Design review: a nanobody against the N-terminal domain of a TrmB transcription regulator

The target was the N-terminal domain of a TrmB-type transcription regulator from the TACK group of archaea. The binder was a nanobody of 122 residues, and both chains are numbered sequentially from their first residue.

Target sequence: MVGTMNILSVALKLLGMGRGEERLARHIYRKCGCTVSEIEKELKISRRTIYKNLIKLVKVGIVRRIPSEVNGRLAYMYHPLSSKELADLIKSRLDEVLGREEDVDSGTG

Starting binder sequence: EVQLQASGGGLVQAGGSLRLSCAASGSTDGILTMAWYRQSPGKERELVAKSGGGRITYADSVKGRFTISNDAAKNTVDLQMNSLKPEDTAVYYCNAEHLDLDDEPGPSQHVWGQGTQVTVSS

Every structure and every outcome described here was computed by a model; nothing was measured, so whether any of these designs binds is unknown.

The target site combined greasy and charged surface. Helical residues R47, R48, Y51, I55, V58, K59, V60 and L89 formed much of it, strand residues R64, R65, L74, Y76 and Y78 formed another part, and G61 sat in a loop. A binder therefore faced several positive charges set among aliphatic and aromatic side chains.

In the starting model, all three binder loops took part. In CDR1, D29 made a backbone hydrogen bond to target K59 and L32 rested against I55. In CDR2, G53 paired backbone to backbone with K59. CDR3 did the most: L99 lay against R65, L101 against I55, P105 against Y51 and P107 against L74. P105 and G106 each made a backbone hydrogen bond to R65, while D102 and E104 formed salt bridges with R48 and R47. This design was the first template. Each variant below was compared with the template of its moment, which changed only where stated.

The first variant carried two CDR1 mutations, D29W and I31D. Relative to the template, the pair made the predicted interaction with the target much weaker. D29 had supplied the backbone hydrogen bond to K59, and I31 had only grazed that same lysine. The model could not place the mutated binder reliably, so the new contacts are unknown. The bulk of tryptophan may have disturbed a tight spot, but the two mutations were not separated. The template stayed as it was.

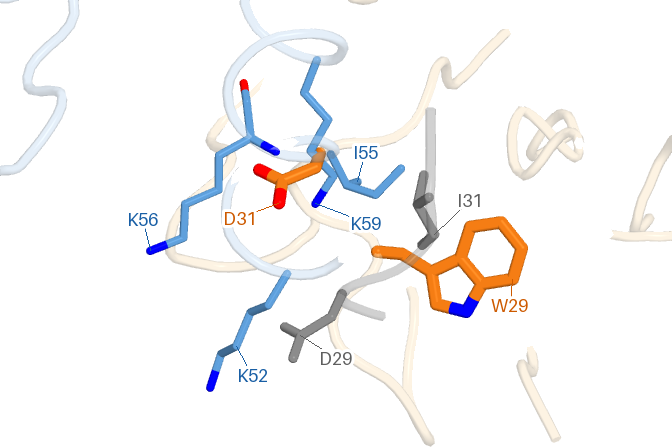
Close-up of D29W and I31D in the binder, with the old side chains gray, the new ones orange and target residues K52, I55, K56 and K59 blue. The close-ups each come from a single predicted structure, whose polar contacts are dashed; only those that persist from model to model count as bonds in the text.

Next came G53L in CDR2 with G106V in CDR3. Should both be made, recognition of the target was predicted to deteriorate sharply. Both glycines had worked through their backbones, G53 with K59 and G106 with R65. No dependable complex emerged for the variant. Glycine has no side chain, so a plausible reason is that the added bulk interfered with close backbone approach at one site or both. The template was kept.

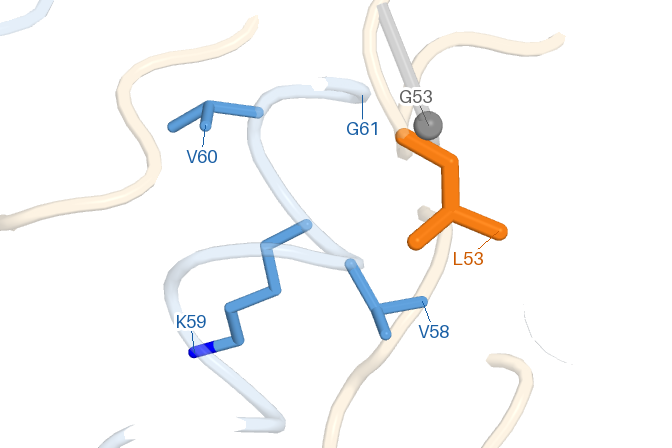
Close-up of G53L in the binder, with target residues V58, K59, V60 and G61.

G53 was mutated again, this time as G53W, together with P105Y in CDR3. Introduced into this binder, the pair was a large predicted setback for binding. G53 had its backbone pairing with K59, while P105 touched Y51 and made a backbone hydrogen bond to R65. The model gave no trustworthy placement afterwards. Two small or compact residues had become large aromatic ones, and size is the likeliest complaint, though which position mattered more cannot be told. The template did not change.

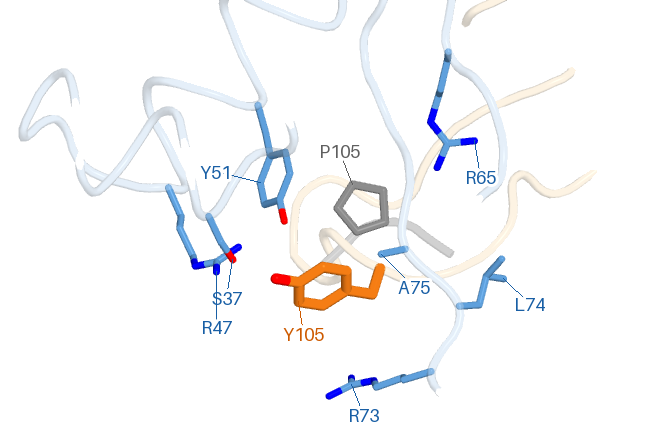
Close-up of P105Y in the binder, with target residues S37, R47, Y51, R65, R73, L74 and A75.

The following variant combined D29A with P105S. D29A and P105S vs. the template, in predicted binding: a large advantage to the template. The contacts at stake were the D29 backbone hydrogen bond to K59, and P105's packing on Y51 and backbone bond to R65. Neither could be assessed in the variant, whose binding mode was left unresolved. Serine is more polar than proline and may suit the greasy side of this site less well, but alanine at 29 could equally have contributed. The template remained in place.

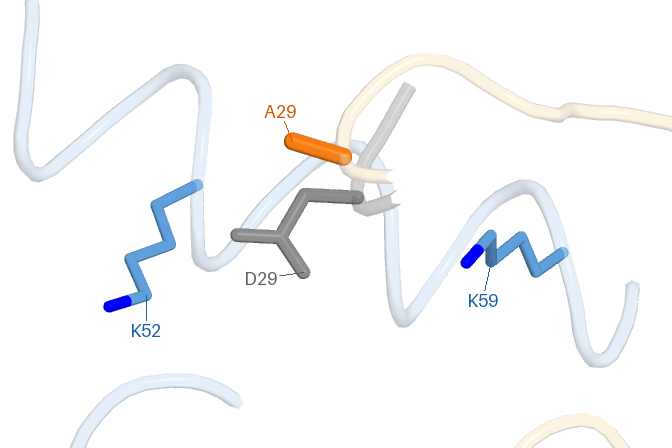
Close-up of D29A in the binder, with target residues K52 and K59.

D103A and G106S, both in CDR3, were then tried together. My guess, following the model, is that the pair leaves binding about unchanged. Residue 103 brushed against Y51 before and after. S106 kept the backbone hydrogen bond to R65 and added packing on Y51. The binder also shifted on the target: L32 gained contact with V58 and S108 a hydrogen bond to R65, while P105 lost Y51 and P107 lost L74. Gains and losses may simply have balanced. Serine is small, which may be why it was tolerated at 106. With no predicted gain, the variant was not carried forward.

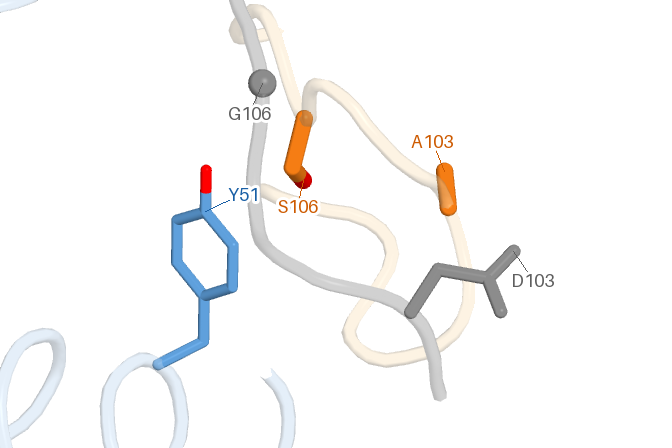
Close-up of D103A and G106S in the binder, with target residue Y51.

The next variant made two conservative CDR3 changes, L101V and D103E. It is worth a look, because it was predicted to improve binding to the target. The contacts offered little explanation: V101 still rested on I55, as L101 had, and E103 still only grazed Y51. Both mutations preserved character, one aliphatic and one acidic, so their being accepted is easier to understand than the gain itself. Credit cannot be divided between them. This variant became the new template, with V101 and E103.

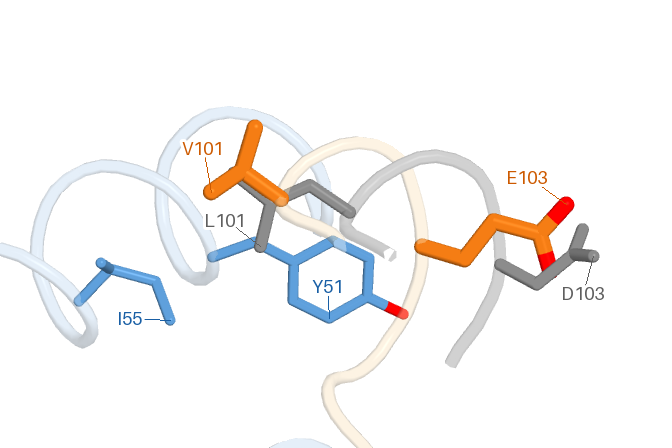
Close-up of L101V and D103E in the binder, with target residues Y51 and I55.

From there, V101L and E103D restored the original residues, and P107R was added. Relative to the template, the three together made the predicted interaction stronger. L101 now sat on Y51 rather than I55, D103 had no steady contact, and R107 reached both L74 and Y76 where P107 had touched L74 alone. Elsewhere, L32 gained V58, L99 gained Y51 and G54 gained a backbone pairing with K59, while E104 lost its salt bridge with R47 and P105 its contact with Y51. This binder differed from the starting design by P107R alone, and it ranked above an intermediate that had itself outranked the start. That points to P107R as favorable in the starting context. A likely reason is that arginine's long side chain can cover more nonpolar surface. The variant became the template.

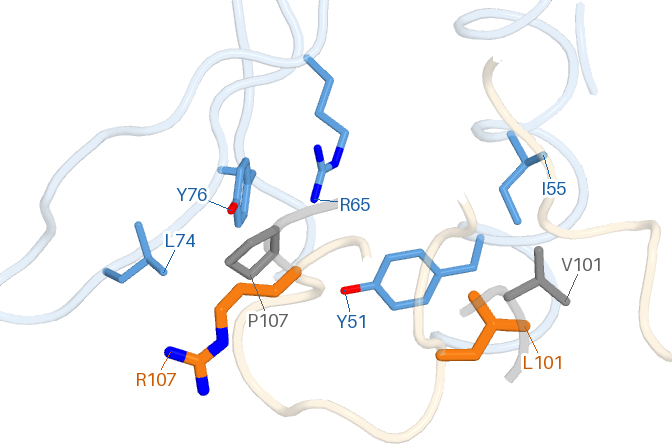
Close-up of V101L and P107R in the binder, with target residues Y51, I55, R65, L74 and Y76.

G53Y in CDR2 was then paired with L101P in CDR3. Should they be made together, recognition of the target was predicted to deteriorate greatly. G53 had been pairing with the K59 backbone, and L101 had been lying on Y51. The variant had no pose clear enough to interpret. Tyrosine added bulk where glycine had none, and proline removed a flexible aliphatic side chain, so either could have been at fault. The template was retained.

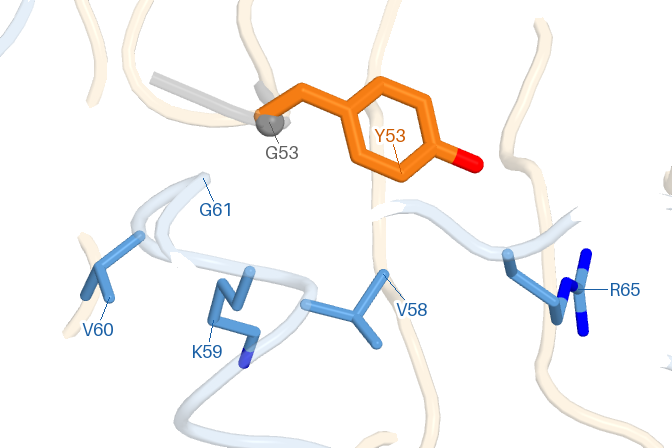
Close-up of G53Y in the binder, with target residues V58, K59, V60, G61 and R65.

Three mutations followed at once: L32F, G53P and G54V. Introduced into this binder, they were a large predicted setback for binding. L32 had been touching I55, V58 and R65, and both glycines had paired with the backbone of K59. What replaced those contacts could not be modelled with confidence. Proline and valine are both bulkier and more restrictive than glycine, which probably did not help the backbone pairing. The share due to L32F is unknown. The template was unaltered.

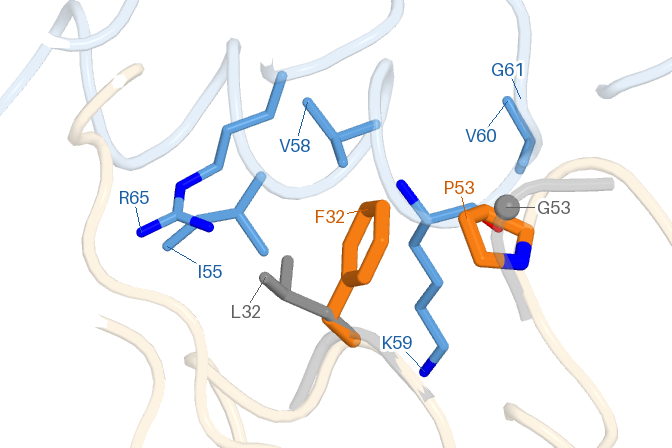
Close-up of L32F and G53P in the binder, with target residues I55, V58, K59, V60, G61 and R65.

D29V came next, alongside G106F. The pair vs. the template, in predicted binding: a large advantage to the template. By this stage D29 only skimmed I55, whereas G106 still held its backbone hydrogen bond to R65. The model did not settle on a usable arrangement for the variant. Phenylalanine is far larger than glycine, so crowding at 106 is a reasonable suspicion, but D29V was not tested apart from it. The template carried on.

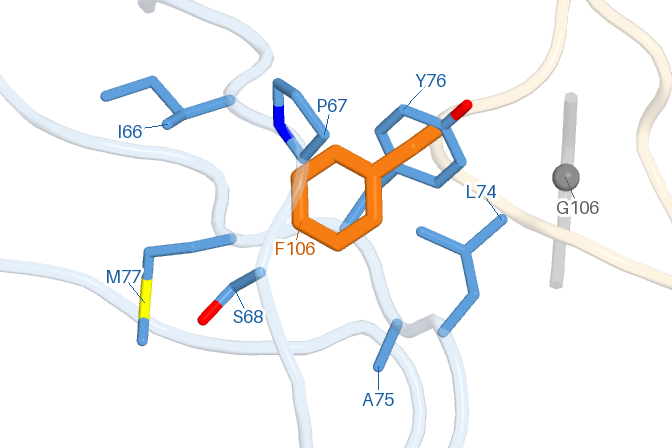
Close-up of G106F in the binder, with target residues I66, P67, S68, L74, A75, Y76 and M77.

The next variant had one mutation in each loop: L32M, G52Y and P105Y. My guess, following the model, is that this combination weakens binding, by a plain margin rather than a drastic one. Here the new contacts were visible. M32 kept R65 but lost I55 and V58. Y52 gained packing on V58. Y105 exchanged L74 for R73 and A75, with a hydrogen bond to R73 and a backbone pairing with Y76, and D103 gained a backbone hydrogen bond to Y51. Against that, G53 lost its pairing with K59 and R107 lost L74. New contacts evidently did not make up for the old ones in the prediction, perhaps because nonpolar cover over I55 and L74 was given up. The template stood.

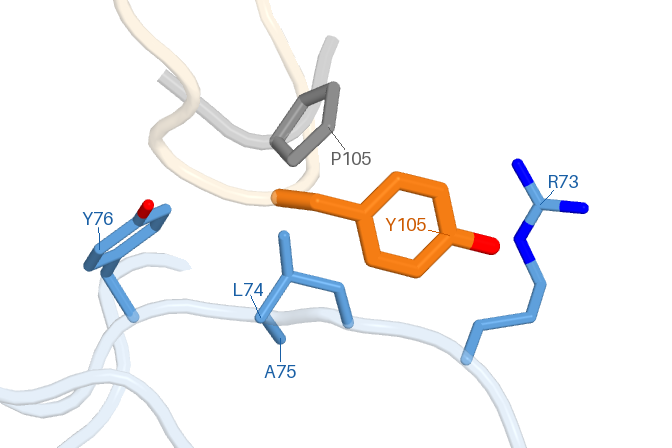
Close-up of P105Y in the binder, with target residues R73, L74, A75 and Y76.

G30S in CDR1 and P105I in CDR3 were introduced together. The pair is worth a look, because it was predicted to improve binding to the target. S30 merely grazed I55, just as G30 had, and I105 rested on L74, just as P105 had. R107 even lost its firm contact with L74. The contact list therefore did not account for the gain. Isoleucine is a nonpolar residue suited to a leucine neighbor, which may be part of it, but the pair was not split here. This variant became the template, carrying S30 and I105.

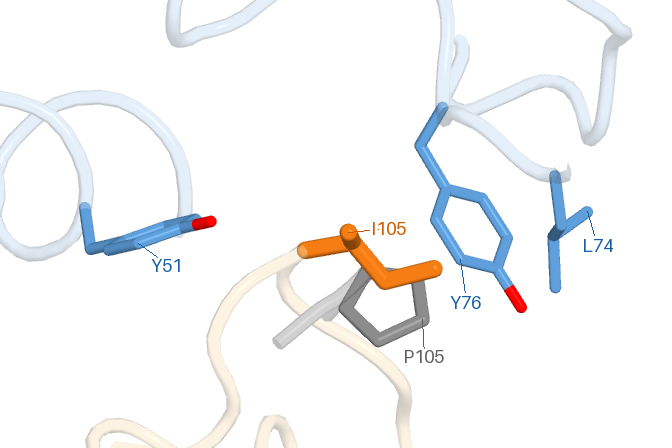
Close-up of P105I in the binder, with target residues Y51, L74 and Y76.

L101F was next, with S108N. Relative to the template, these two CDR3 mutations made the predicted interaction much weaker. L101 had been packed on Y51, and S108 had lightly touched R65. No arrangement of the variant was modelled clearly enough to compare. Both new side chains were larger than the old ones, so a lack of room is possible at either position. The template was kept.

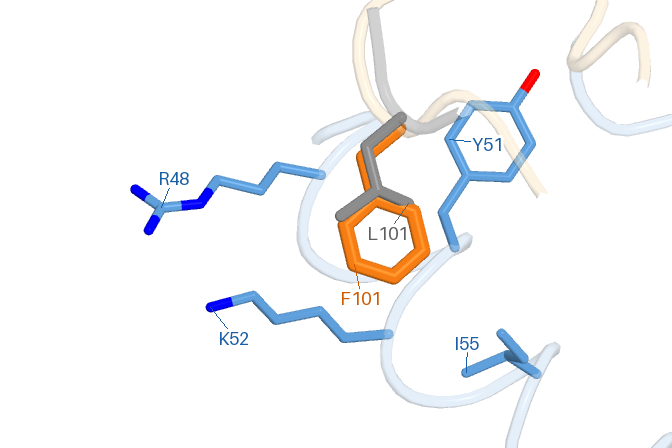
Close-up of L101F in the binder, with target residues R48, Y51, K52 and I55.

A variant then combined S30G, Y58S and L101V. Should all three be made, recognition of the target was predicted to continue about unaltered. G30 grazed I55 as S30 had, residue 58 had no steady contact either way, and V101 still packed on Y51. I105 gained a backbone hydrogen bond to Y51. The simplest reading is that these positions tolerate such small changes, although opposing effects could have cancelled. It also hints, without proving it, that S30 added little to the earlier gain. The template was not replaced.

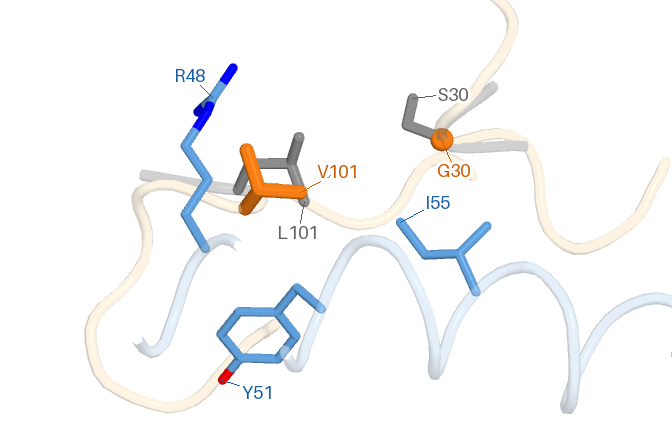
Close-up of S30G and L101V in the binder, with target residues R48, Y51 and I55.

R107P was tried with S108G. Introduced into this binder, the pair was a large predicted setback for binding. Before mutation, R107 made light contact with R65, L74 and Y76, and S108 with R65. The variant's position on the target remained undetermined. P107 had been workable in the starting design, so proline there cannot be the whole story; S108G, the combination or the altered surroundings may have mattered. The template was left alone.

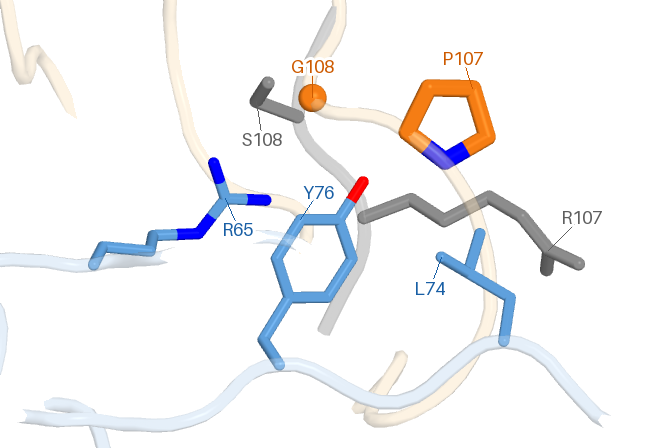
Close-up of R107P and S108G in the binder, with target residues R65, L74 and Y76.

Two acidic CDR3 residues were changed in the next variant, through E97Y and E104W. The pair vs. the template, in predicted binding: a large advantage to the template. E97 had formed a salt bridge with R65, and E104 had lightly touched R47 and Y51. The variant's interface could not be defined. Removing two negative charges beside target arginines is a likely cost, though the added aromatic bulk could also have counted. The template continued.

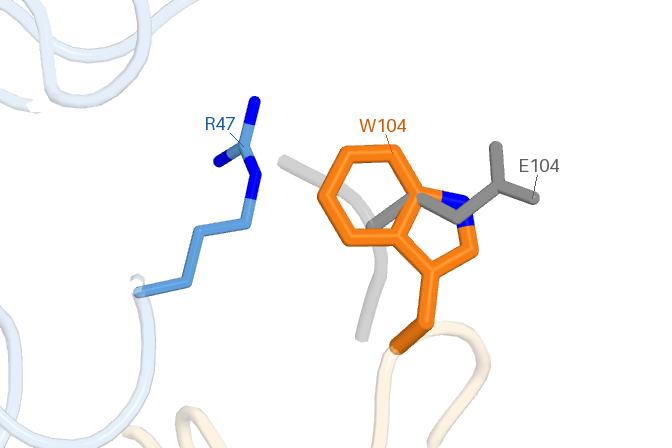
Close-up of E104W in the binder, with target residue R47.

I31F in CDR1 was joined with G106I in CDR3. My guess, following the model, is that the pair weakens binding severely. I31 had only skimmed I55 and K59, whereas G106 made backbone hydrogen bonds to both Y51 and R65. Nothing firm could be said about the new contacts. Isoleucine's bulk in place of glycine again looks the more suspect, but phenylalanine at 31 was not ruled out. The template was unchanged.

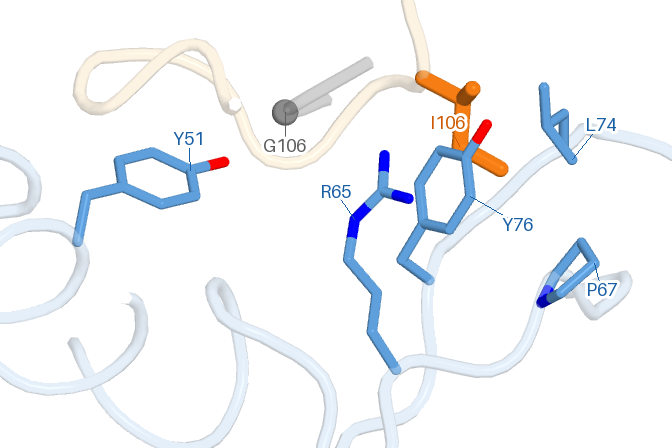
Close-up of G106I in the binder, with target residues Y51, R65, P67, L74 and Y76.

L32F and G53I were then combined with D103E. The set is worth a look, because it was predicted to impair binding to the target badly. L32 had covered I55, V58 and R65, G53 had paired with K59, and D103 had just touched Y51. The model offered no credible replacement for that arrangement. D103E had appeared earlier in a favorable pair, so suspicion falls more naturally on the larger residues at 32 and 53. The template was kept.

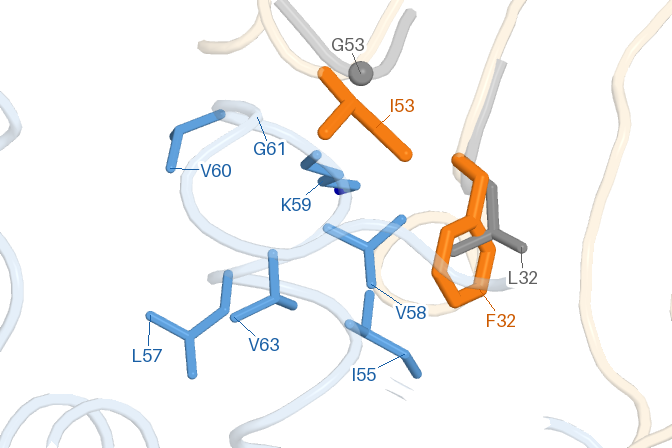
Close-up of L32F and G53I in the binder, with target residues I55, L57, V58, K59, V60, G61 and V63.

L99I was paired with L101P. Relative to the template, the two made the predicted interaction weaker, though not drastically so. I99 kept all of L99's contacts, with Y51, I55 and R65. P101, by contrast, only grazed Y51, where L101 had packed firmly. I105 gained a backbone hydrogen bond to Y51, and G54 lost its pairing with K59. The reduced nonpolar contact at 101 is one likely reason, but the lost pairing may also have contributed. The template was not changed.

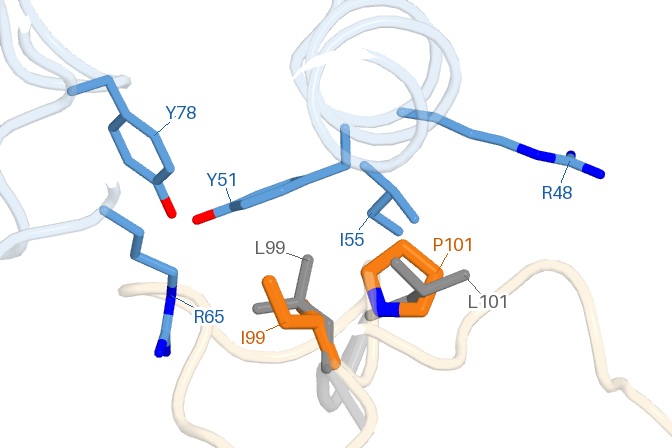
Close-up of L99I and L101P in the binder, with target residues R48, Y51, I55, R65 and Y78.

The overall best was therefore the variant that had introduced G30S and P105I. It differed from the starting design by three mutations, G30S, P105I and P107R, and was predicted to bind far better than that design. Its modelled interface was only moderately confident.

Best binder sequence: EVQLQASGGGLVQAGGSLRLSCAASGSTDSILTMAWYRQSPGKERELVAKSGGGRITYADSVKGRFTISNDAAKNTVDLQMNSLKPEDTAVYYCNAEHLDLDDEIGRSQHVWGQGTQVTVSS

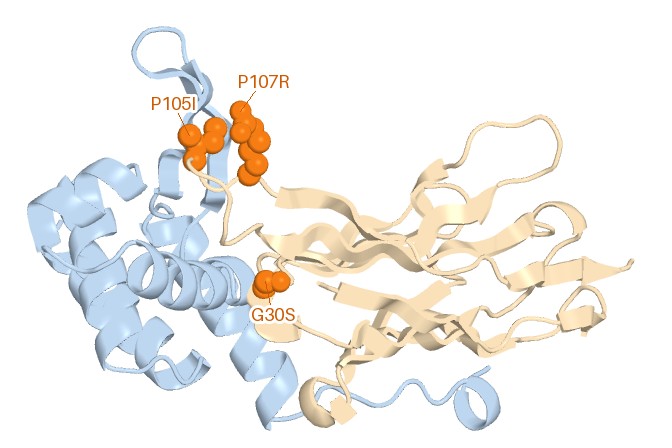
The whole complex, with the target pale blue, the binder pale orange and the side chains that differ from the starting design shown as orange spheres.

What this target appears to want, on these predictions, is nonpolar cover in a few places, acidic residues near its arginines, and glycines where the backbones meet. L32 lay over I55, V58 and R65; phenylalanine and methionine there appeared only in weaker combinations, so leucine is the safest choice. L99 covered Y51, I55 and R65, and isoleucine reproduced those contacts, though only within a weaker pair. At 101, on Y51, leucine and valine both served, while phenylalanine and proline came only with losses. At 105, over L74, isoleucine was the favored residue, and the variants with serine or tyrosine ranked lower. Arginine at 107 was favored over the starting proline.

G53 and G54 paired with the K59 backbone, and G106 bonded through its backbone to Y51 and R65. Every larger residue tried at 53 came with a large predicted loss, as did valine, phenylalanine and isoleucine at 106; only serine was tolerated there. All of these came with partner mutations, so the pattern is suggestive, not proven. E97 matched the positive charge of R65 and is best kept acidic. R55, by contrast, sat near the like-charged R64 and was never varied, which makes a neutral or acidic residue there a reasonable next test. The predictions favor keeping the glycines small, the greasy contacts aliphatic and the acids in place, and changing one position at a time where credit is still shared.